A phenylalanine immediately before the signature sequence motif marks this site on a GGDEF domain-containing protein from Klebsiella. The structures described here were computed, and every verdict on binding rested on a prediction for the interface, without any measurement.

Target: MENFEQKMESAFRATRKKRIHSYLMLIDVDNFKKINDTYGHEVGDAVLSRISTILRECAGEKDVPARFGGDELAIIVNNSNSKLVIAMVDIIQEKIKDLSLPSHKDMYCTVSIGISCAENKESIIEWIKEADQMLYEVKRNGKNGYCMPNN

Starting minibinder: DDAARSARSAALQALGLIDPADPRNPGNRPLLLFFQSLKRRRERALSKGLYAEYRSASAKNSTFRKV

A model of the two together, with the target as the first chain:
């Protein structure tokens, strides 16, 4: 059974050969500490569970969703292009906008998404760092959005 | 806290995601530590307003969209 690192390596090699374009999405829940502080950890965990379900619903069979921290998630999007990746992000953001918890109807949450294509990267480390830098740009510019390099 | 760990495990099961912190899957741990390191650096840069040293050339030529 392949672990996540092996799946990243496979996606990276395929993109490097220009047969398949793979993208990394880093997804971070905005103000997650504030959600926990305001509503309690049970609500924070429910938010993470609902966002996780949305990501799985949006991910195709070839895509690889993962979690790397309490409030940070990732998806490797295989066999795609920038237009399709942006469409997926729009659907994810729409579903999160509509996220509602019955016991806390006034609660809302947003995510910030950094996106990087494996194409023309010299290493997996560079691929990850670019997605992280894109996520930084979203957070720096007011959260609740996405950022992706034009090339 | 056991409740926080249990809830996090339930969230991973709901998504069907690989849990990089699971000790039964040790191959994921270096990658997990790397992502955690990047997050700490990003958060520090955001809190201190230290953007120039953190950014790359690709950030200058990027598409940004706020929802």
């Amino acid at each position: 059974m392949e672990n996540f690192e092996q799946k990243m390596e496979s996606a990276f090699r395929a993109t490097r050969k220009k047969r398949i374009h793979s993208y990394l999405m880093l997804i971070d829940v905005d103000n997650f500490k504030k959600i926990n502080d305001t509503y309690g950890h049970e609500v924070g965990d429910a938010v993470l569970s609902r966002i996780s379900t949305i990501l799985r619903e949006c991910a195709g069979e070839k895509d690889v969703p993962a979690r790397f921290g309490g409030d940070e998630l990732a998806i490797i999007v295989n066999n795609s292009n920038s237009k399709l990746v942006i469409a997926m992000v729009d659907i994810i953001q729409e579903k999160i906008k509509d996220l509602s918890l019955p016991s806390h109807k006034d609660m809302y949450c947003t995510v910030s998404i950094g996106i990087s294509c494996a194409e023309n990267k010299e290493s997996i480390i560079e691929w990850i760092k670019e997605a992280d830098q894109m996520l930084y740009e979203v957070k720096r510019n007011g959260k609740n959005g996405y950022c992706m390099p034009n090339n | 806290d056991d409740a926080a760990r249990s809830a996090r495990s339930a969230a991973l099961q709901a998504l069907g995601l690989i849990d990089p912190a699971d000790p039964r899957n040790p191959g994921n741990r270096p990658l997990l530590l790397f992502f955690q390191s990047l997050k700490r650096r990003r958060e520090r840069a955001l809190s201190k307003g230290l953007y120039a040293e953190y950014r790359s050339a690709s950030a200058k030529n990027s598409t940004f969209r706020k929802v």

The 67-residue binder laid its second helix across the target's F68, I128 and Y136, and its terminal strand paired with the target's Y146 and M148. All edits were made in the binder, and each mutant was compared with the baseline, the best design up to that point.

## Mutant 1: N61→F

The loop edit N61→F left predicted affinity essentially unchanged. Asparagine had hydrogen-bonded to the target's N150, whereas phenylalanine packed on its M134 and P149, and binder S58 lost touch with target E130. Nonpolar packing perhaps compensated for the lost polar contacts.

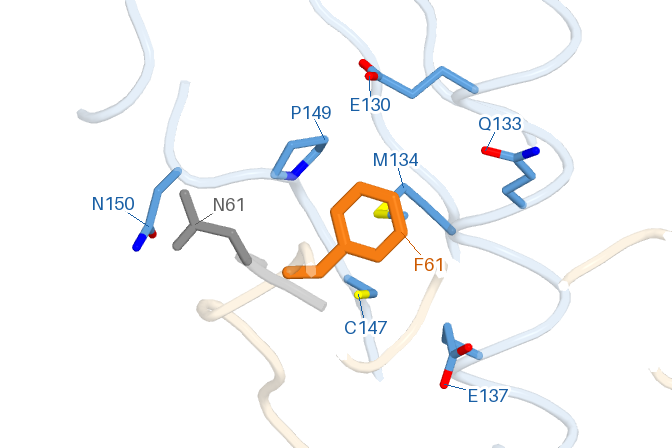
N61→F near target M134, P149 and N150, with the old side chain gray, the new one orange and target residues blue. These views use one predicted model apiece and draw its polar contacts as dashes; the text counts only contacts that most of the models share.

## Mutant 2: N61→H

N61→H also came out level in the prediction. Histidine kept only the backbone hydrogen bond to the target's N150, suggesting that the asparagine side chain contributed little.

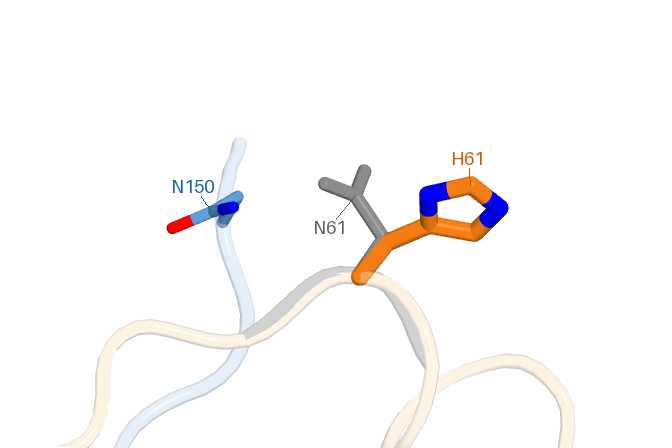
N61→H beside target N150.

## Mutant 3: F34→T

With F34→T in the second helix, the modelled interaction held steady. The ring had covered the target's I125, I128 and K129, while the smaller threonine reached only I128. Binder I18 and N25 gained contacts near the target's N-terminus, which may have offset the loss.

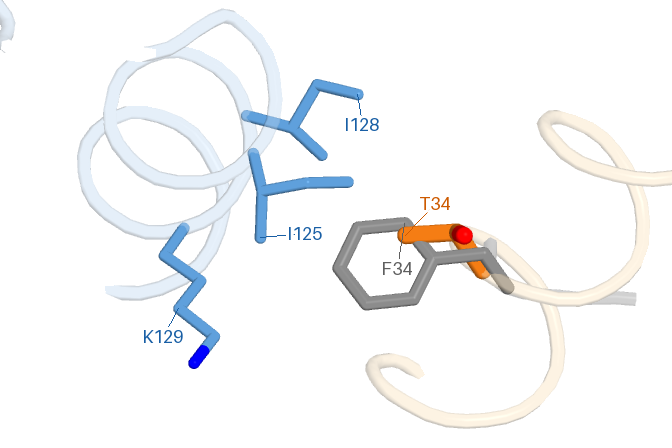
F34→T with target I125, I128 and K129.

## Mutant 4: L31→V, L38→N

Together, L31→V and L38→N in the second helix were predicted to diminish binding. L31 had packed on the target's F4, E5 and F68, and L38 on its D132, but the mutant could not be placed reliably. Both replacements offer less nonpolar surface and favor helices less than leucine, so either could have been responsible.

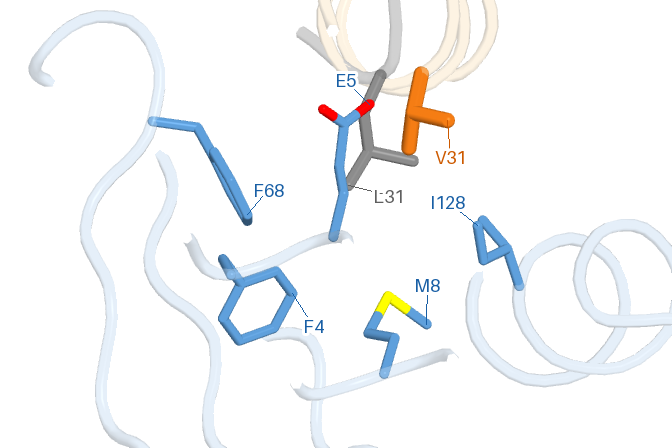
L31→V with target F4, E5 and F68.

## Mutant 5: L15→A, S56→A

Combining L15→A in the first helix with S56→A in a loop made no appreciable difference in silico. L15 had only grazed the target's S52, T53 and R56, and A15 bonded to R56 through its backbone. Removing the serine hydroxyl cost a hydrogen bond to target Q133, apparently a tolerable loss in this pairing.

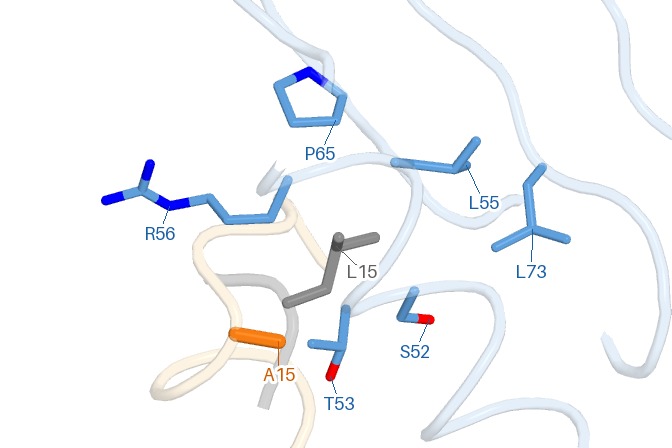
L15→A near target S52, T53 and R56.

## Mutant 6: P20→L, A21→D

Predicted affinity was much higher with the adjacent loop edits P20→L and A21→D. Proline had rested on the target's R67 and F68. Leucine packed on its F4 and F68 and formed a backbone hydrogen bond with R67, plausibly because it has the amide hydrogen that proline lacks. D21 brushed target R67, F68 and G69, where alanine had made no lasting contact. The contacts pointed to leucine, although neither edit was tested alone. Both entered the baseline.

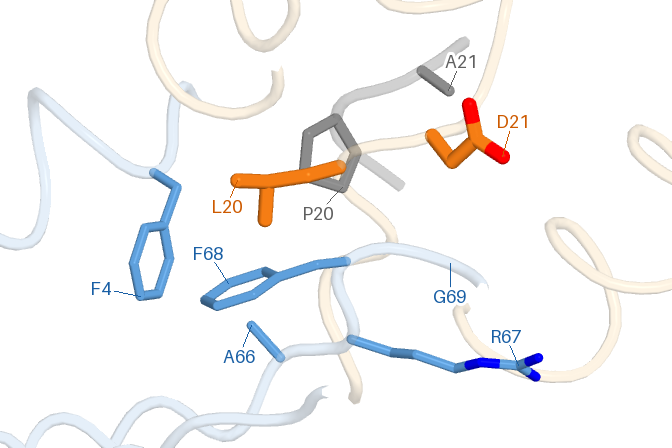
P20→L and A21→D with target F4, R67, F68 and G69.

## Mutant 7: N28→P, F64→Y

The mutant carrying N28→P in the second helix and F64→Y in the strand fell far behind in the prediction. Proline lost the hydrogen bond from binder N28 to the backbone of target F4, and may have distorted the helix. Tyrosine kept the packing on target V138 and N141, gave up C147 and bonded to the backbone of N141.

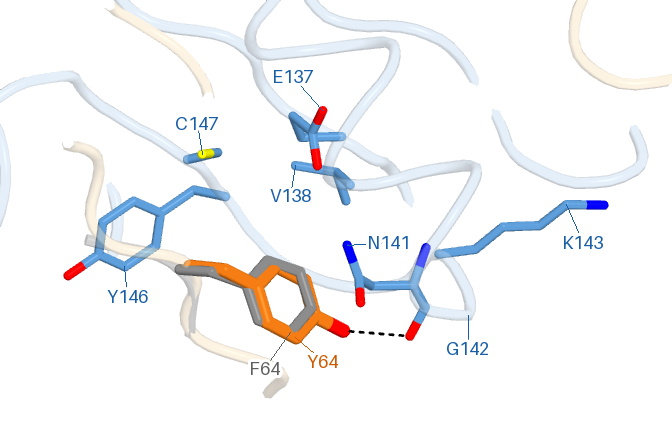
F64→Y among target V138, N141 and C147.

## Mutant 8: L17→M, L20→D, F34→L, L46→E

The modelled interaction became much weaker with L17→M and L20→D in the loop and F34→L and L46→E in the second helix. D20 still touched the target's F68 but lost F4 and the backbone bond to R67. E46 traded packing on target Y136, K139 and R140 for a salt bridge with K143. M17 shifted from target R56 toward A66 and R67, and L34 no longer reached K129. Putting charges in place of well-packed leucines seemed the likeliest cause.

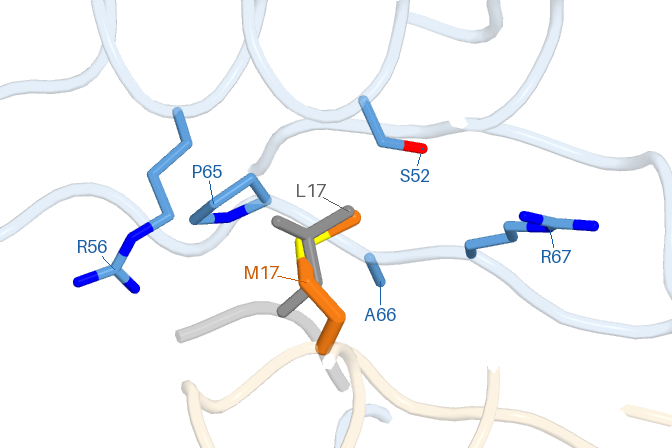
L17→M with target S52, R56, P65, A66 and R67.

## Mutant 9: L17→E, N25→R, L46→W, N61→Q

L46→W in the second helix, with the loop edits L17→E, N25→R and N61→Q, underperformed badly in silico. No dependable arrangement of the complex emerged. L17 had packed on the target's S52, R56 and P65, and L46 on its Y136, K139 and R140, so added charge at the former or bulk at the latter may have interfered. N25 had only skimmed target M1, and position 61 had already tolerated other residues.

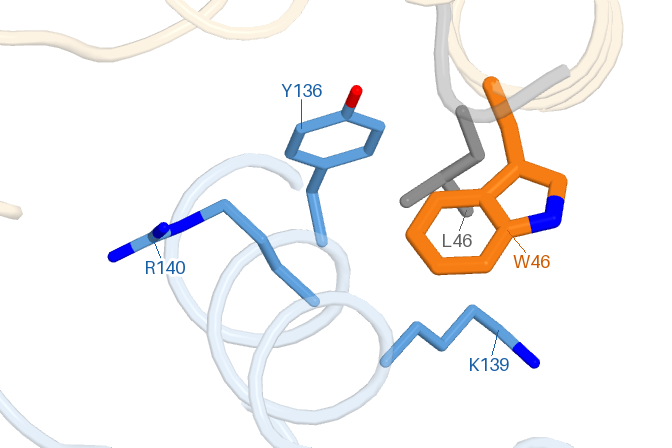
L46→W with target Y136, K139 and R140.

## Mutant 10: D19→S, R42→Y

D19→S in the loop and R42→Y in the second helix were predicted to diminish binding sharply. Arginine had formed salt bridges with the target's D28, E72 and D132. Tyrosine packed on target D132, Q133 and Y136 and hydrogen-bonded to Q133, but offered no positive charge to this acidic cluster. That probably mattered most, since position 19 hardly met the target before or after.

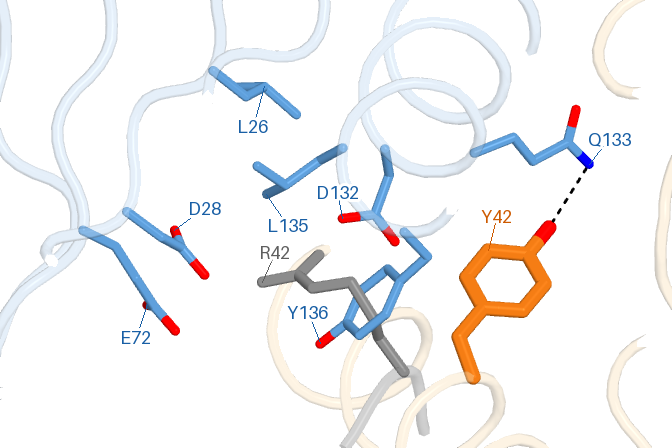
R42→Y with target D28, E72, D132, Q133 and Y136.

## Mutant 11: L12→I, L32→F

Predicted affinity stayed about the same after L12→I in the first helix and L32→F in the second. Isoleucine packed on the target's R67, which leucine had only brushed, and F32 lay against target F68 as L32 had. Both edits preserved nonpolar character, perhaps explaining the tolerance.

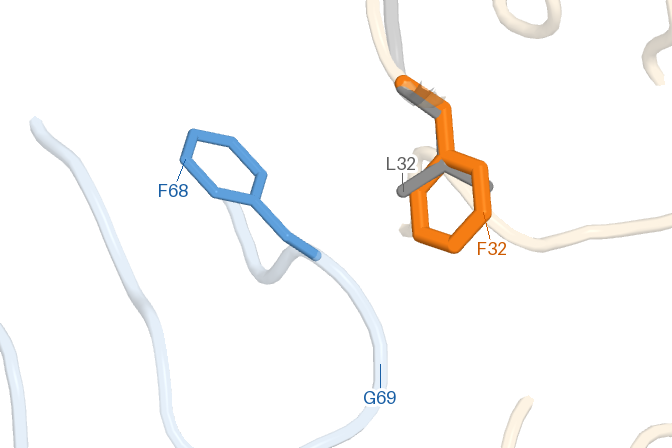
L32→F beside target F68 and G69.

## Mutant 12: F34→L

On its own, F34→L neither gained nor lost ground in the prediction. Leucine made only glancing contact with the target's I125 and I128 and missed K129. As with threonine, the ring appeared dispensable, making this edit an unlikely cause of mutant 8's decline.

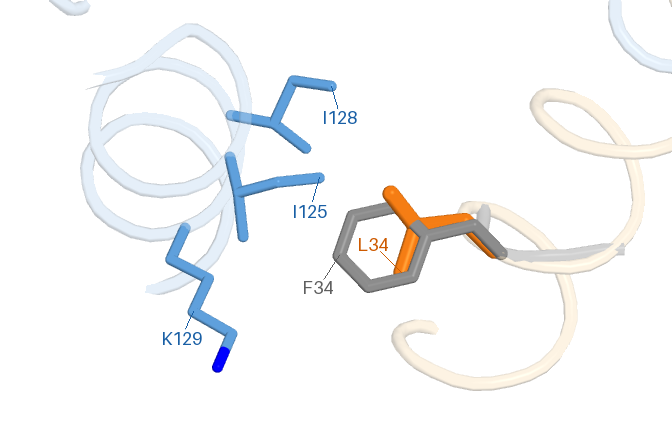
F34→L with target I125, I128 and K129.

## Mutant 13: L17→F, F35→E, R65→L, K66→E

Predicted affinity was far lower with L17→F in the loop, F35→E in the second helix, and R65→L and K66→E in the strand. The complex could not be modelled with confidence. F35 had packed among the target's L26, F68 and I128, a nonpolar setting ill suited to glutamate. The other edits could also have contributed: L17 had rested on target P65, binder R65 on target Y146, and binder K66 had bonded to the backbone of target G142 and K143.

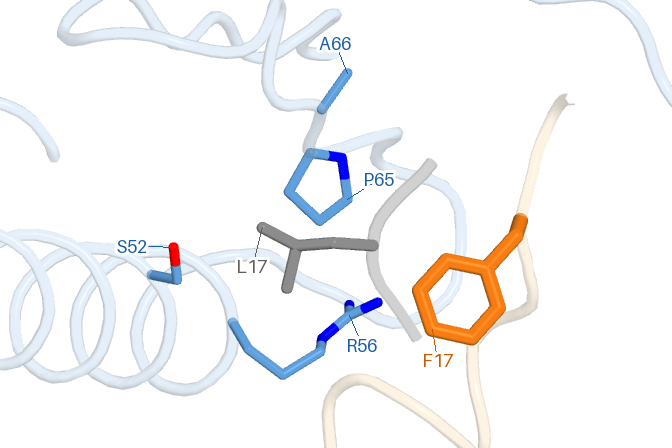
L17→F, laid onto the earlier design's pose, with target S52, R56, P65 and A66.

## Mutant 14: R8→W, L12→V, L32→I, L46→F

R8→W and L12→V in the first helix, with L32→I and L46→F in the second, made the modelled interaction far weaker. Tryptophan removed a like-charge encounter with the target's R67 and packed widely, including on its L48, S49 and L73, while V12 rested on R67. However, I32 lost target F68, F46 lost R140, and binder K39 lost its salt bridge to target D28. The new packing may have come at the expense of the second helix's fit.

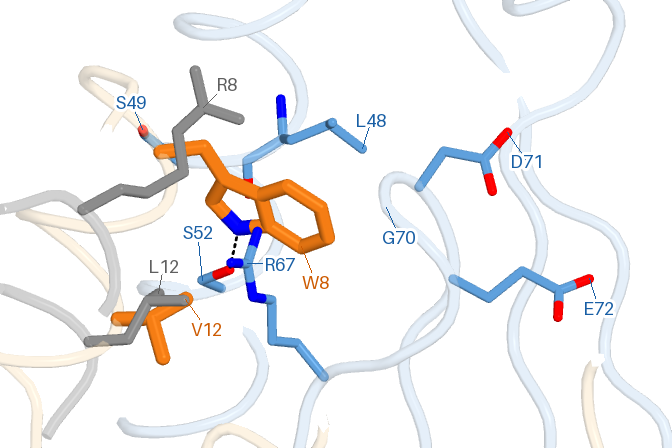
R8→W and L12→V, with the old binder laid onto the new pose, near target L48, S49, S52 and R67.

## Mutant 15: L17→V, G27→E, A57→E, F64→Y

The loop edits L17→V and A57→E, with G27→E in the second helix and F64→Y in the strand, were predicted to boost binding. Valine kept the target's P65 and exchanged S52 and R56 for A66, while binder L15 settled on target S52 and T53. E27 hydrogen-bonded to target N3, which glycine had scarcely touched, and position 57 remained out of contact. Y64 again bonded to the backbone of target N141, suggesting that proline had been the problem in mutant 7. No single edit could be credited, and all were carried forward.

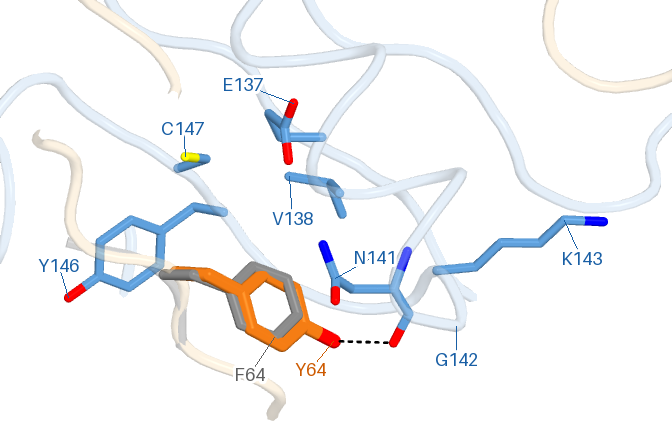
F64→Y with target V138, N141 and C147.

## Mutant 16: Y51→D

The loop edit Y51→D outperformed the baseline in silico and was retained. Tyrosine had packed on the target's Y136 and R140. Aspartate kept those contacts, adding a hydrogen bond to Y136 and a salt bridge with R140. Binder R55 also packed on both, so the negative charge may have eased repulsion between the neighboring arginines.

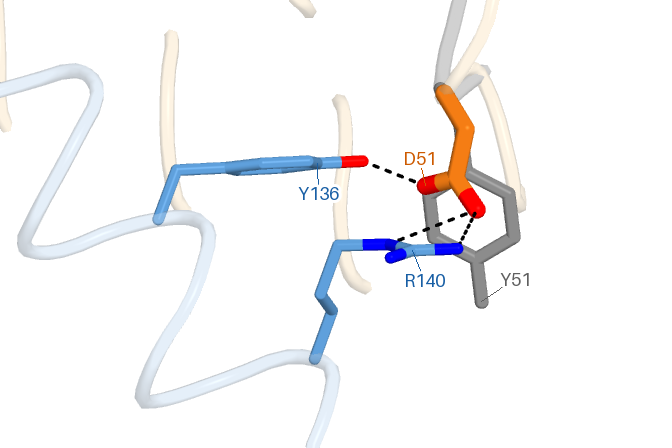
Y51→D with target Y136 and R140.

## Mutant 17: K60→R

K60→R had no evident effect on predicted affinity. This loop position kept its positive charge, and neither side chain made sustained contact with the target.

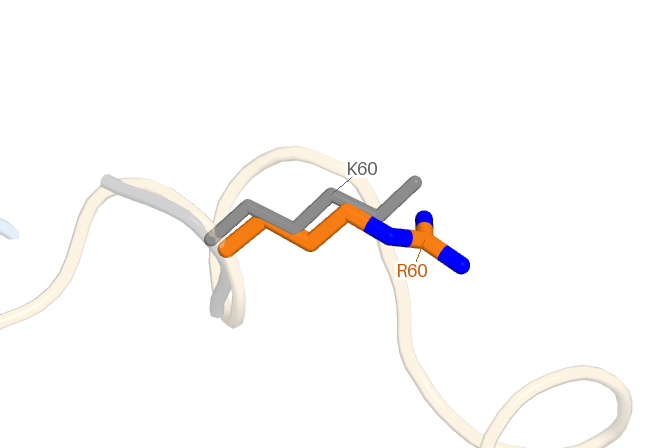
K60→R, with no target residue close enough to be drawn.

## Mutant 18: A11→E

A11→E, in the first helix, matched the baseline in the prediction. Alanine had no stable partner, and glutamate merely grazed the target's S49, probably too peripheral a contact to matter.

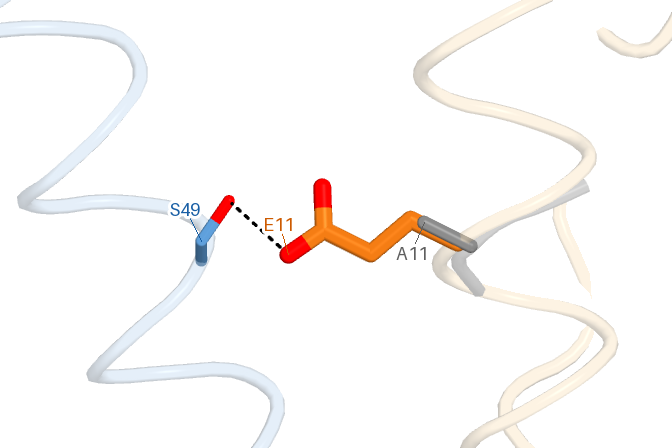
A11→E near target S49.

## The resulting design

Mutant 16 was the best design overall, with a confidently modelled interface and much higher predicted affinity than the start. It carried L17→V, P20→L, A21→D, G27→E, Y51→D, A57→E and F64→Y.

Final minibinder: DDAARSARSAALQALGVIDLDDPRNPENRPLLLFFQSLKRRRERALSKGLDAEYRSESAKNSTYRKV

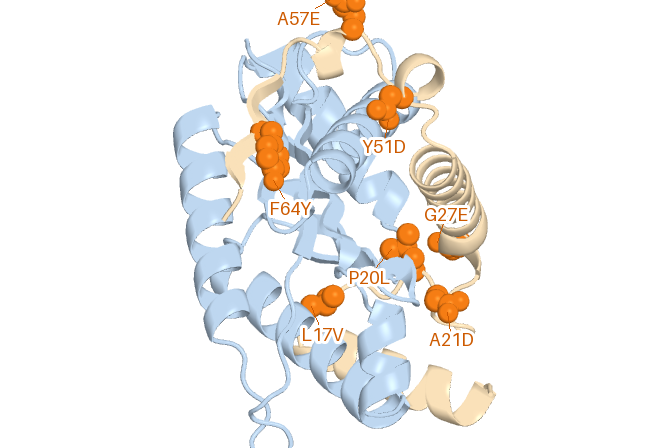
The final complex, with the target pale blue, the binder pale orange and side chains differing from the start as orange spheres.

The predictions favored nonpolar side chains at binder positions 20, 31, 32 and 35, around the target's F4 and F68, with a backbone at position 20 able to bond to target R67. They favored positive charge at binder 39 and 42, facing the target's acidic cluster of D28, D71, E72 and D132, and aspartate at binder 51, facing target R140. The best design also kept leucine at 46 against target Y136 and its strand pairing with target Y146 and M148. Binder positions 11, 34, 60 and 61 tolerated change.

The predictions disfavored mutants with acidic residues at binder 17, 20, 35 or 46, proline at 28, shorter side chains at 31 and 38, tyrosine at 42, or aromatic residues at 8, 17 or 46. These cautions all came from combined edits; among the gains, only that of Y51→D was isolated.